User: A phenylalanine on a helix of uridine phosphorylase from a Clostridiaceae bacterium is surrounded by side chains from this 66-residue minibinder. How does the binder sit there?

The target sequence: MKIGDLVLVSGAVRDDGASKTYLDPIFPAVPNSELLFACVEAAKARGFSYHTGIARSHDSFYTDREEEIDAYWSKRGVLGADMETAALYTIGHLRGIRTMSILNNVVAYETDTLEAISSYVDGESAAMLGEEHEIFVALDAFQRILRQA

The starting binder: GKDKRIIIKLKNPSDDPADRRKPILAWGDDELTLVIYGPNPEEAKEEIKELVKEKLKDYDVEVIVN

Co-folded model of the target and the binder:
């Protein structure tokens, strides 16, 4: 997985306090399947580099254990991290709102500092392309939903 | 199928300096909402409006900074 790749979040690890306020953490944080499929088809149609899978939502912005935590979850197949998706999926479900989250991979689950620095230089361009790609995928997904109805 | 309103909300989700834009799609009864979390939402607004003019010109679209 490379900087600028999209992560189409098919499930969120609920490592955040916000989602736990609303629902027991054993309950899965998942997107609406129709929105997920529309995003997958949009990314495919555009030829964008993407991965569908699990991301982790957390409360910790800075931690002394960041590399250890990233390695732990990466070893268990987690593709990315943010601070919002688990809560949005959980709250959306309880409110009857269909939700879907797209992440732009700006930091791989790797511990190589040289990779992070190299990604900063080349990856500013790749991360900016990923930002455009995720927006294009989101807008295309809405067009697909609107055309199907 | 084309009678839903589209709302695009631009938000800064947190103080995470590593954050990039993170689109969240929501599908409600009467609207499709795209929430874009990321730094500098006021600066992003004009960029998003240009994309919308090209891709969603046939729909009723509102772009908001929250």
């Amino acid at each position: 997985m490379k900087i600028g790749d999209l992560v189409l979040v098919s499930g969120a690890v609920r490592d955040d306090g916000a989602s736990k306020t609303y629902l027991d953490p054993i309950f899965p944080a998942v997107p609406n399947s129709e929105l997920l499929f529309a995003c997958v088809e949009a990314a495919k149609a555009r030829g964008f580099s993407y991965h569908t899978g699990i991301a982790r939502s957390h409360d910790s912005f800075y931690t002394d254990r960041e590399e250890e935590i990233d390695a732990y979850w990466s070893k268990r197949g987690v593709l990315g991290a943010d601070m919002e998706t688990a809560a949005l999926y959980t709250i959306g479900h309880l409110r009857g709102i269909r939700t879907m989250s797209i992440l732009n991979n700006v930091v791989a689950y790797e511990t190589d500092t040289l990779e992070a620095i190299s990604s900063y230089v080349d990856g500013e361009s790749a991360a900016m392309l990923g930002e455009e790609h995720e927006i294009f995928v989101a807008l295309d997904a809405f067009q697909r939903i609107l055309r199907q109805a | 199928g084309k009678d839903k309103r589209i709302i695009i909300k631009l938000k800064n989700p947190s103080d995470d300096p590593a954050d990039r834009r993170k689109p969240i799609l929501a599908w409600g009864d009467d609207e499709l909402t795209l929430v874009i979390y990321g730094p500098n939402p006021e600066e992003a607004k004009e960029e998003i409006k240009e994309l919308v003019k090209e891709k969603l010109k046939d729909y009723d679209v509102e772009v908001i900074v929250n």

Expert: That residue is the target's F142. The binder's second strand pairs with a target strand around M100 and I102, while its third strand and helix cover the target helix bearing F142. All structures and binding outcomes here are computed, and none is measured.

User: The first step is R20E/K22A. Binder R20 touches target V106, while K22 touches D82 and L103 and forms a salt bridge with E84. What happens?

Expert: The modelled interaction gets much weaker, and the binder has no reliable placement. Losing two positive charges and adding a negative one probably suits this acidic patch poorly.

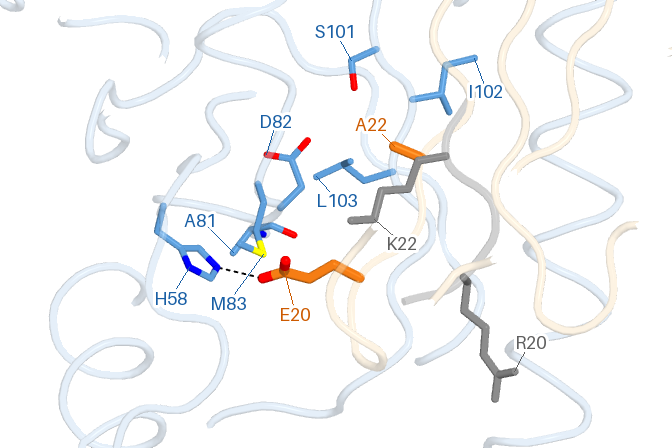
R20E/K22A near target D82 and L103, with old side chains gray, new ones orange and target residues blue. Only one of the repeated predictions is pictured each time, with dashes for its possible hydrogen bonds; the text counts only contacts that most of the models share.

User: What about I36K? The isoleucine, on the binder's third strand, rests against target I135.

Expert: It is expected to hurt badly. No dependable complex emerges, likely because a charged side chain replaces a hydrophobic partner for I135.

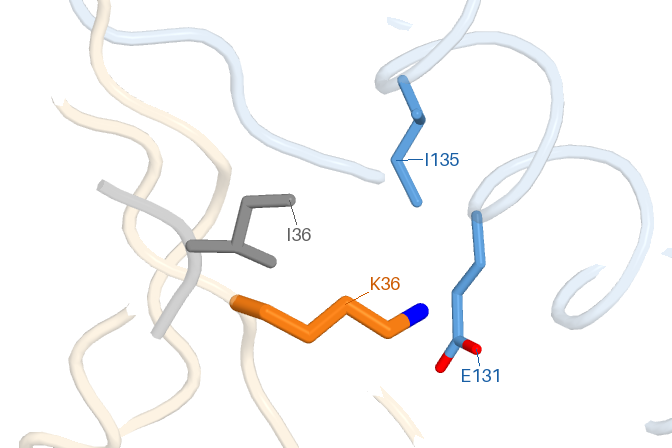
I36K overlaid on the earlier pose, near target E131 and I135.

User: And P17V, where a binder loop proline touches target F61?

Expert: The modelled interaction gets stronger, making this the current lead. Valine keeps the F61 contact, and binder D19 no longer sits close to target E84. A more flexible loop may relieve that repulsion.

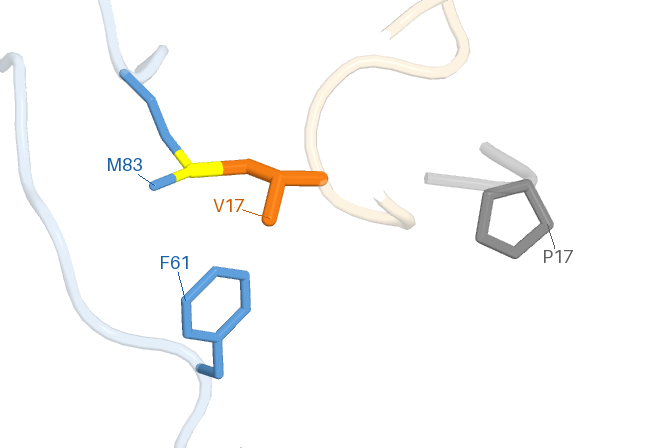
P17V beside target F61 and M83, with the two binders superposed.

User: Next comes K22R/L25V. K22 now pairs with target D82 and E84, and L25 nestles among L35, M100, I102, A138 and F142.

Expert: Predicted binding falls sharply, with no trustworthy pose. Arginine keeps the charge, so I suspect valine underfills the hydrophobic pocket, though neither substitution is tested alone.

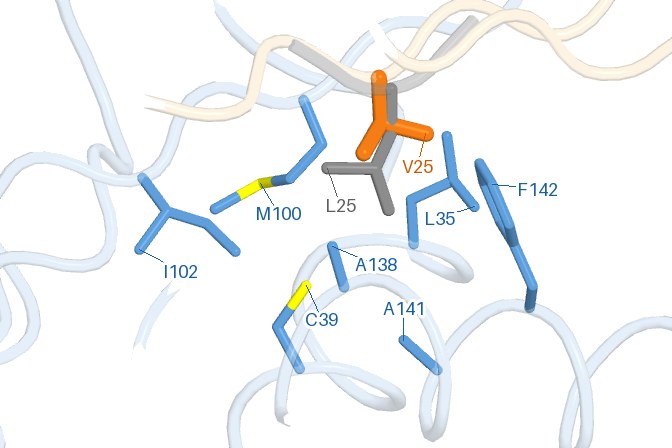
L25V among target L35, M100, I102 and F142.

User: How does K22S/G28D fare? K22 holds those salt bridges, and G28, farther along the binder strand, has no lasting contact.

Expert: The pair is expected to help and joins the current lead. The binder repositions, S22 touches target L103 and hydrogen-bonds to E134, and D28 reaches I97. The salt bridges are evidently dispensable here, but either substitution could supply the gain.

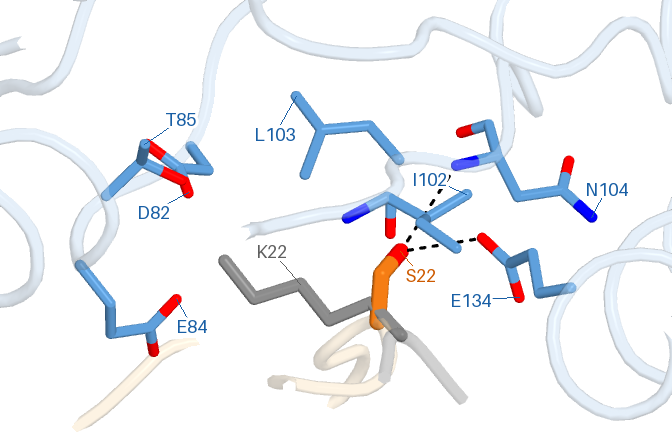
K22S near target D82, E84, L103 and E134.

User: Consider A26T/L32Q/L56Y. Binder A26 grazes target I97, R98, T99 and F142, L32 meets F142 and L146, and L56 meets Q143.

Expert: The modelled interaction becomes far weaker, leaving the pose uncertain. Polar glutamine may suit the hydrophobic helix face poorly, or the larger threonine and tyrosine may crowd their neighbors.

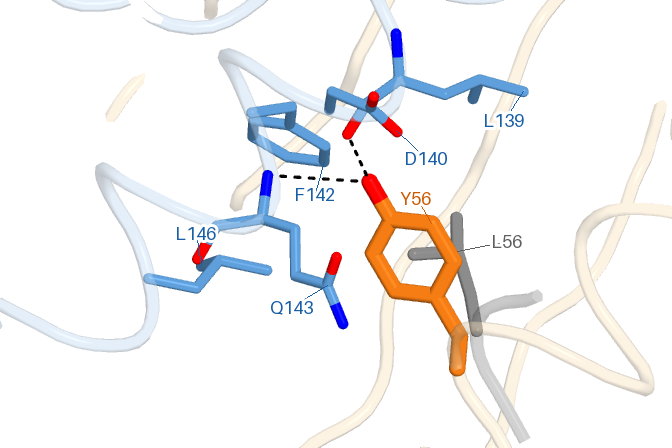
L56Y near target L139, Q143 and L146.

User: What does R21K do? In the current lead, this binder arginine has no persistent partner.

Expert: Predicted binding is essentially unchanged, so the substitution is not kept. K21 touches target E84, and binder R20 gains a salt bridge with E131, without evident benefit.

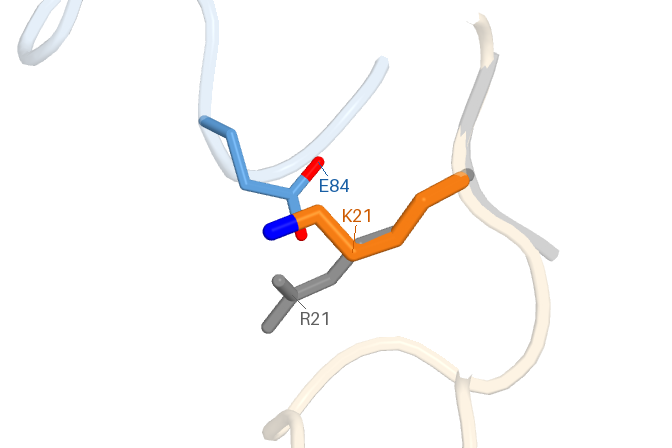
R21K beside target E84.

User: And R20K next door, where the arginine also lacks a regular contact?

Expert: The modelled interaction holds level, and the lead stays. Lysine only brushes target E131, so preserving the charge at a loosely engaged position probably changes little.

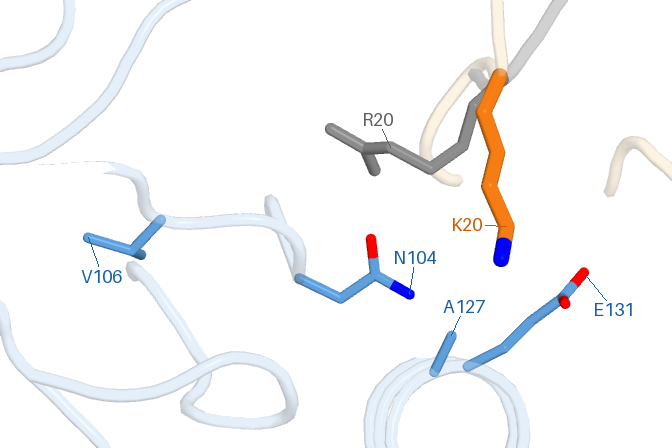
R20K near target V106 and E131.

User: Take K4I/S22D/L25F. Binder K4 touches target L146, S22 contacts L103 and E134, and L25 occupies its pocket.

Expert: Together they are expected to hurt severely. I4 adds target F142, but D22 lies near the like charges of D82 and E84. F25 reaches L35 and C39 while losing F142, and the binder shifts. Repulsion and an oversized ring are both plausible causes.

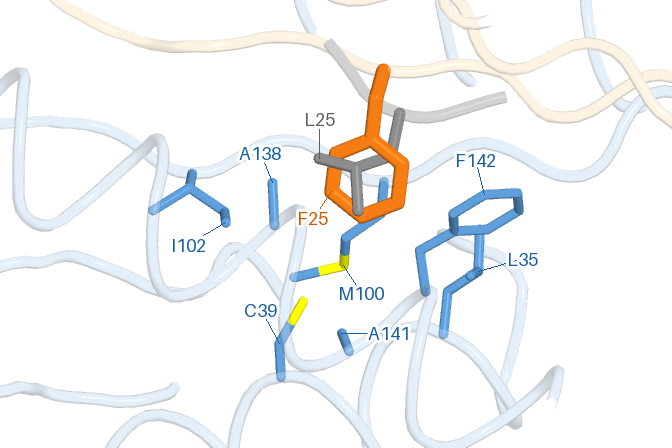
L25F among target L35, C39, M100 and F142.

User: What of I24E/L56I? Binder I24 leans on target L88, and L56 on Q143.

Expert: The predicted interaction stays about the same, and neither is retained. E24 still touches L88, perhaps through its nonpolar stem, while I56 keeps Q143 and adds L139. Both positions seem tolerant, unless the effects cancel.

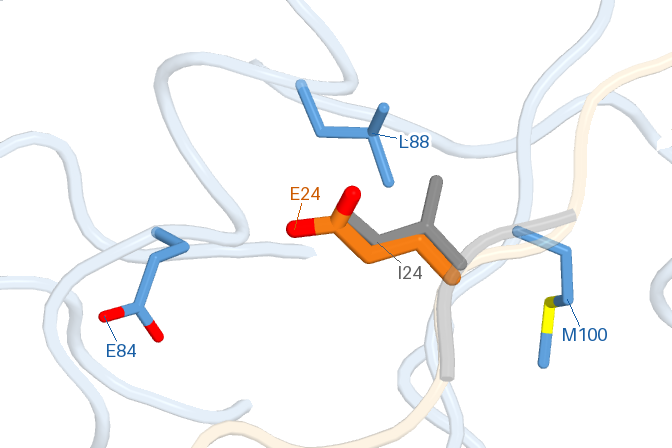
I24E near target E84, L88 and M100.

User: Then S22K/W27I. S22 contacts target L103 and E134, while W27 lies against E34, L35, R98 and I145 and pairs with the R98 backbone.

Expert: The modelled interaction gets weaker. K22 regains the D82 salt bridge but loses the E134 hydrogen bond. I27 keeps the backbone pairing and trades E34 for F142. Isoleucine may cover this surface less well than the broad tryptophan ring, though lysine could also contribute.

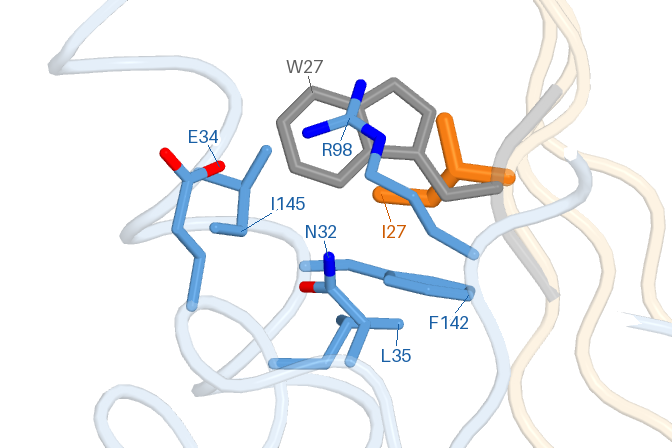
W27I near target E34, L35, R98 and I145.

User: How about L34V/I36F/L56R? Binder L34 touches target A138, L139 and F142, I36 touches I135, and L56 touches Q143.

Expert: A large loss in binding is predicted. V34 retains only F142, F36 spreads across I135, A138 and L139, and R56 has no stable partner. The ring apparently cannot compensate for what the other positions give up, or itself fits poorly.

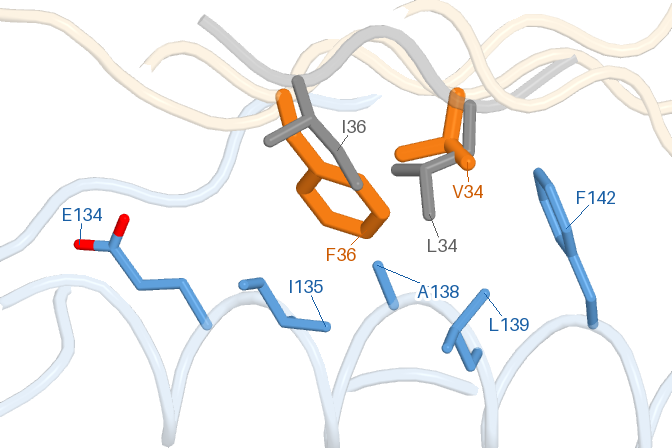
L34V/I36F against target I135, A138, L139 and F142.

User: And P23A/Y37N/L51F? Binder P23 touches target E134, Y37 has no consistent contact, and L51, on the helix, meets F136 and L139.

Expert: The modelled interaction strengthens, and all three enter the current lead. As the binder resettles, A23 forms a backbone hydrogen bond with target I102, and binder R21 forms one with N104. F51 adds D140, while N37 skims E84 and E134. Alanine has the backbone NH that proline lacks, which may favor strand pairing, but the credit cannot be divided.

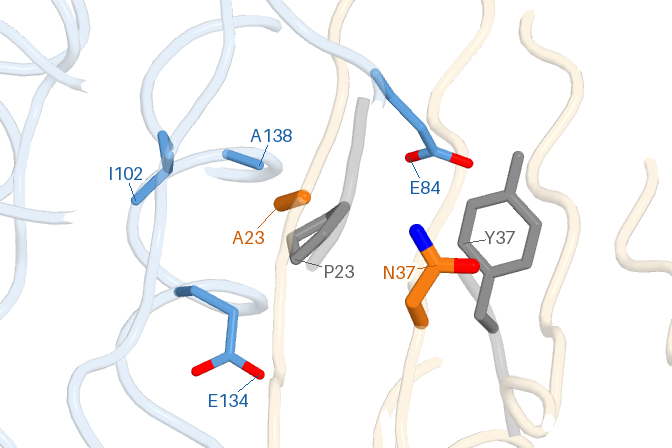
P23A/Y37N near target E84, I102 and E134.

User: Next is R20M/A44P/K55Y. Binder R20 now hydrogen-bonds to the target A81 backbone, A44 grazes I135, and K55 touches Q143 near the positive R46.

Expert: This is expected to hurt greatly. Y55 hydrogen-bonds to target R46 and D140, but M20 loses the bond to A81 and P44 has no regular contact. Proline may also distort the binder helix, outweighing the new bonds.

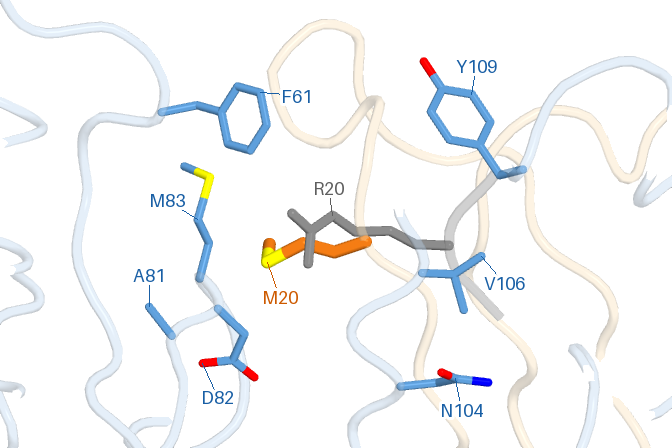
R20M near target A81, D82 and M83.

User: What follows from A23Y/E47D/L56R? Binder A23 sits against target I102 and E134, E47 is near the like-charged E132, and L56 touches Q143.

Expert: The modelled interaction weakens drastically, and no convincing pose remains. Tyrosine may be too bulky between the target's strand and helix. R56 also appeared in an earlier large predicted loss, so it is another suspect.

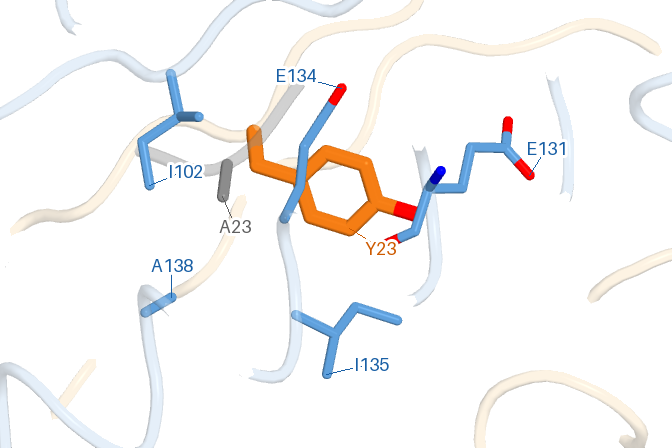
A23Y near target I102, E134 and A138.

User: Consider R21N/L32G. Binder R21 now pairs with the target N104 backbone and forms a salt bridge with E131, while L32 covers F142 and L146.

Expert: The pair is expected to hurt. N21 keeps the backbone bond and adds V106 but loses the salt bridge, and G32 hardly reaches F142. Losing either the charge or the hydrophobic cover could explain it.

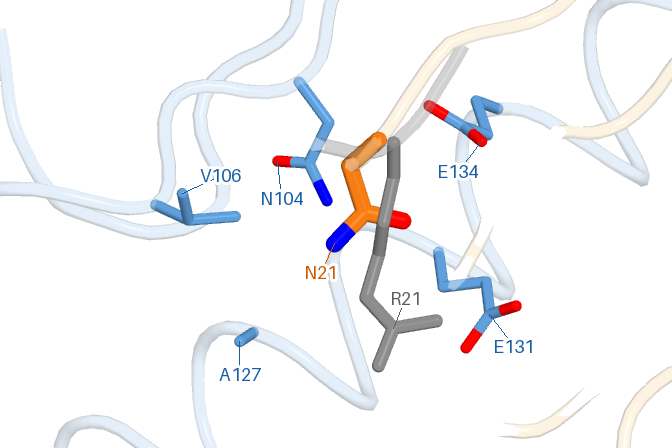
R21N near target N104, V106 and E131.

User: What about L25I/L32M? Binder L25 fills its pocket, now including target C39, and L32 contacts F142 and L146.

Expert: Predicted binding hardly moves, so the lead stands. I25 loses C39 and I102 but keeps the rest of the pocket, and M32 keeps both partners. Similar size and hydrophobicity seem sufficient.

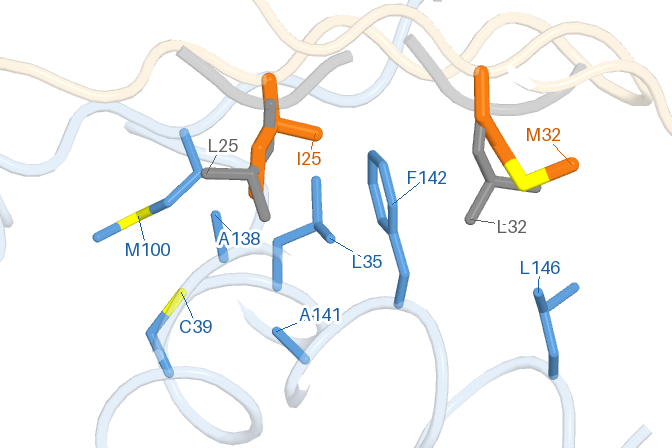
L25I/L32M near target L35, M100, F142 and L146.

User: And I8L/L25H/W27Y? Binder I8, on the first strand, brushes target L139, L25 sits in the pocket, and W27 touches E34, L35, R98 and I145.

Expert: The modelled interaction gets much weaker. L8 contacts L139 more fully and Y27 trades E34 for F142, but H25 keeps only M100. Both backbone pairings survive, so the likeliest cause is that polar histidine leaves the pocket poorly filled.

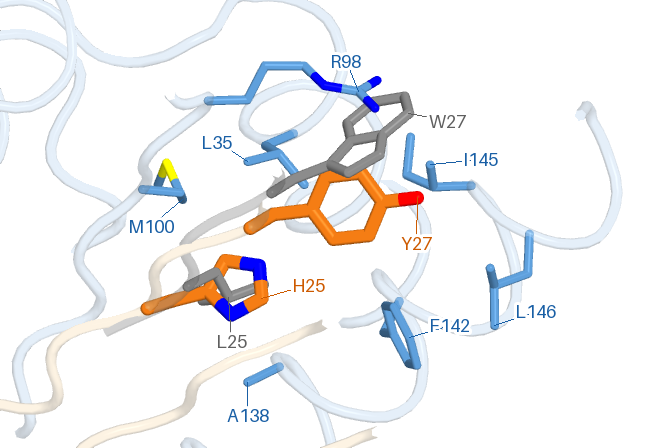
L25H/W27Y near target L35, R98, M100 and F142.

User: Which design comes out best, and what does this target want?

Expert: The best carries P17V/K22S/P23A/G28D/Y37N/L51F. It has a confidently modelled interface and is predicted to bind far more strongly than the start.

Its sequence: GKDKRIIIKLKNPSDDVADRRSAILAWDDDELTLVINGPNPEEAKEEIKEFVKEKLKDYDVEVIVN

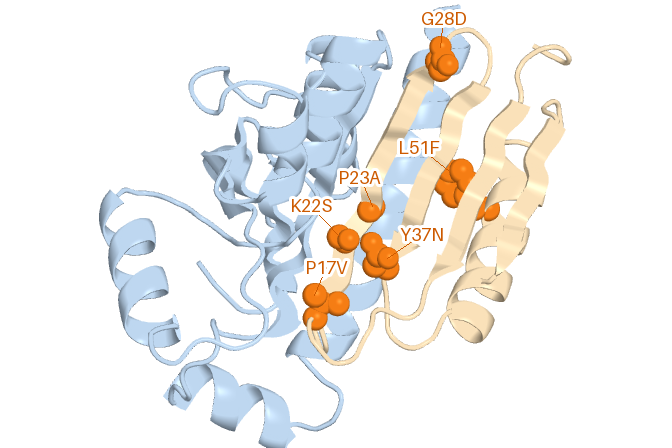
The final complex, with the target pale blue, the binder pale orange and side chains that differ from the start as orange spheres.

The predictions favor a binder strand whose positions 21, 23, 25 and 27 pair with the backbone of target N104, I102, M100 and R98. Along it, they favor arginine at 21 near E131, small residues at 22 and 23, leucine or isoleucine at 25, and tryptophan at 27. Hydrophobic side chains at binder positions 32, 34, 36 and 51 cover target I135, F136, L139, F142 and L146.

The clearest thing to avoid is lysine at binder position 36. Predicted binding also falls in designs with valine or a ring at 25, tyrosine at 23, glycine or glutamine at 32, proline at 44, arginine at 56, or an acidic residue at 20 or 22. Those substitutions all come in combinations, so each is a caution whose individual effect remains uncertain.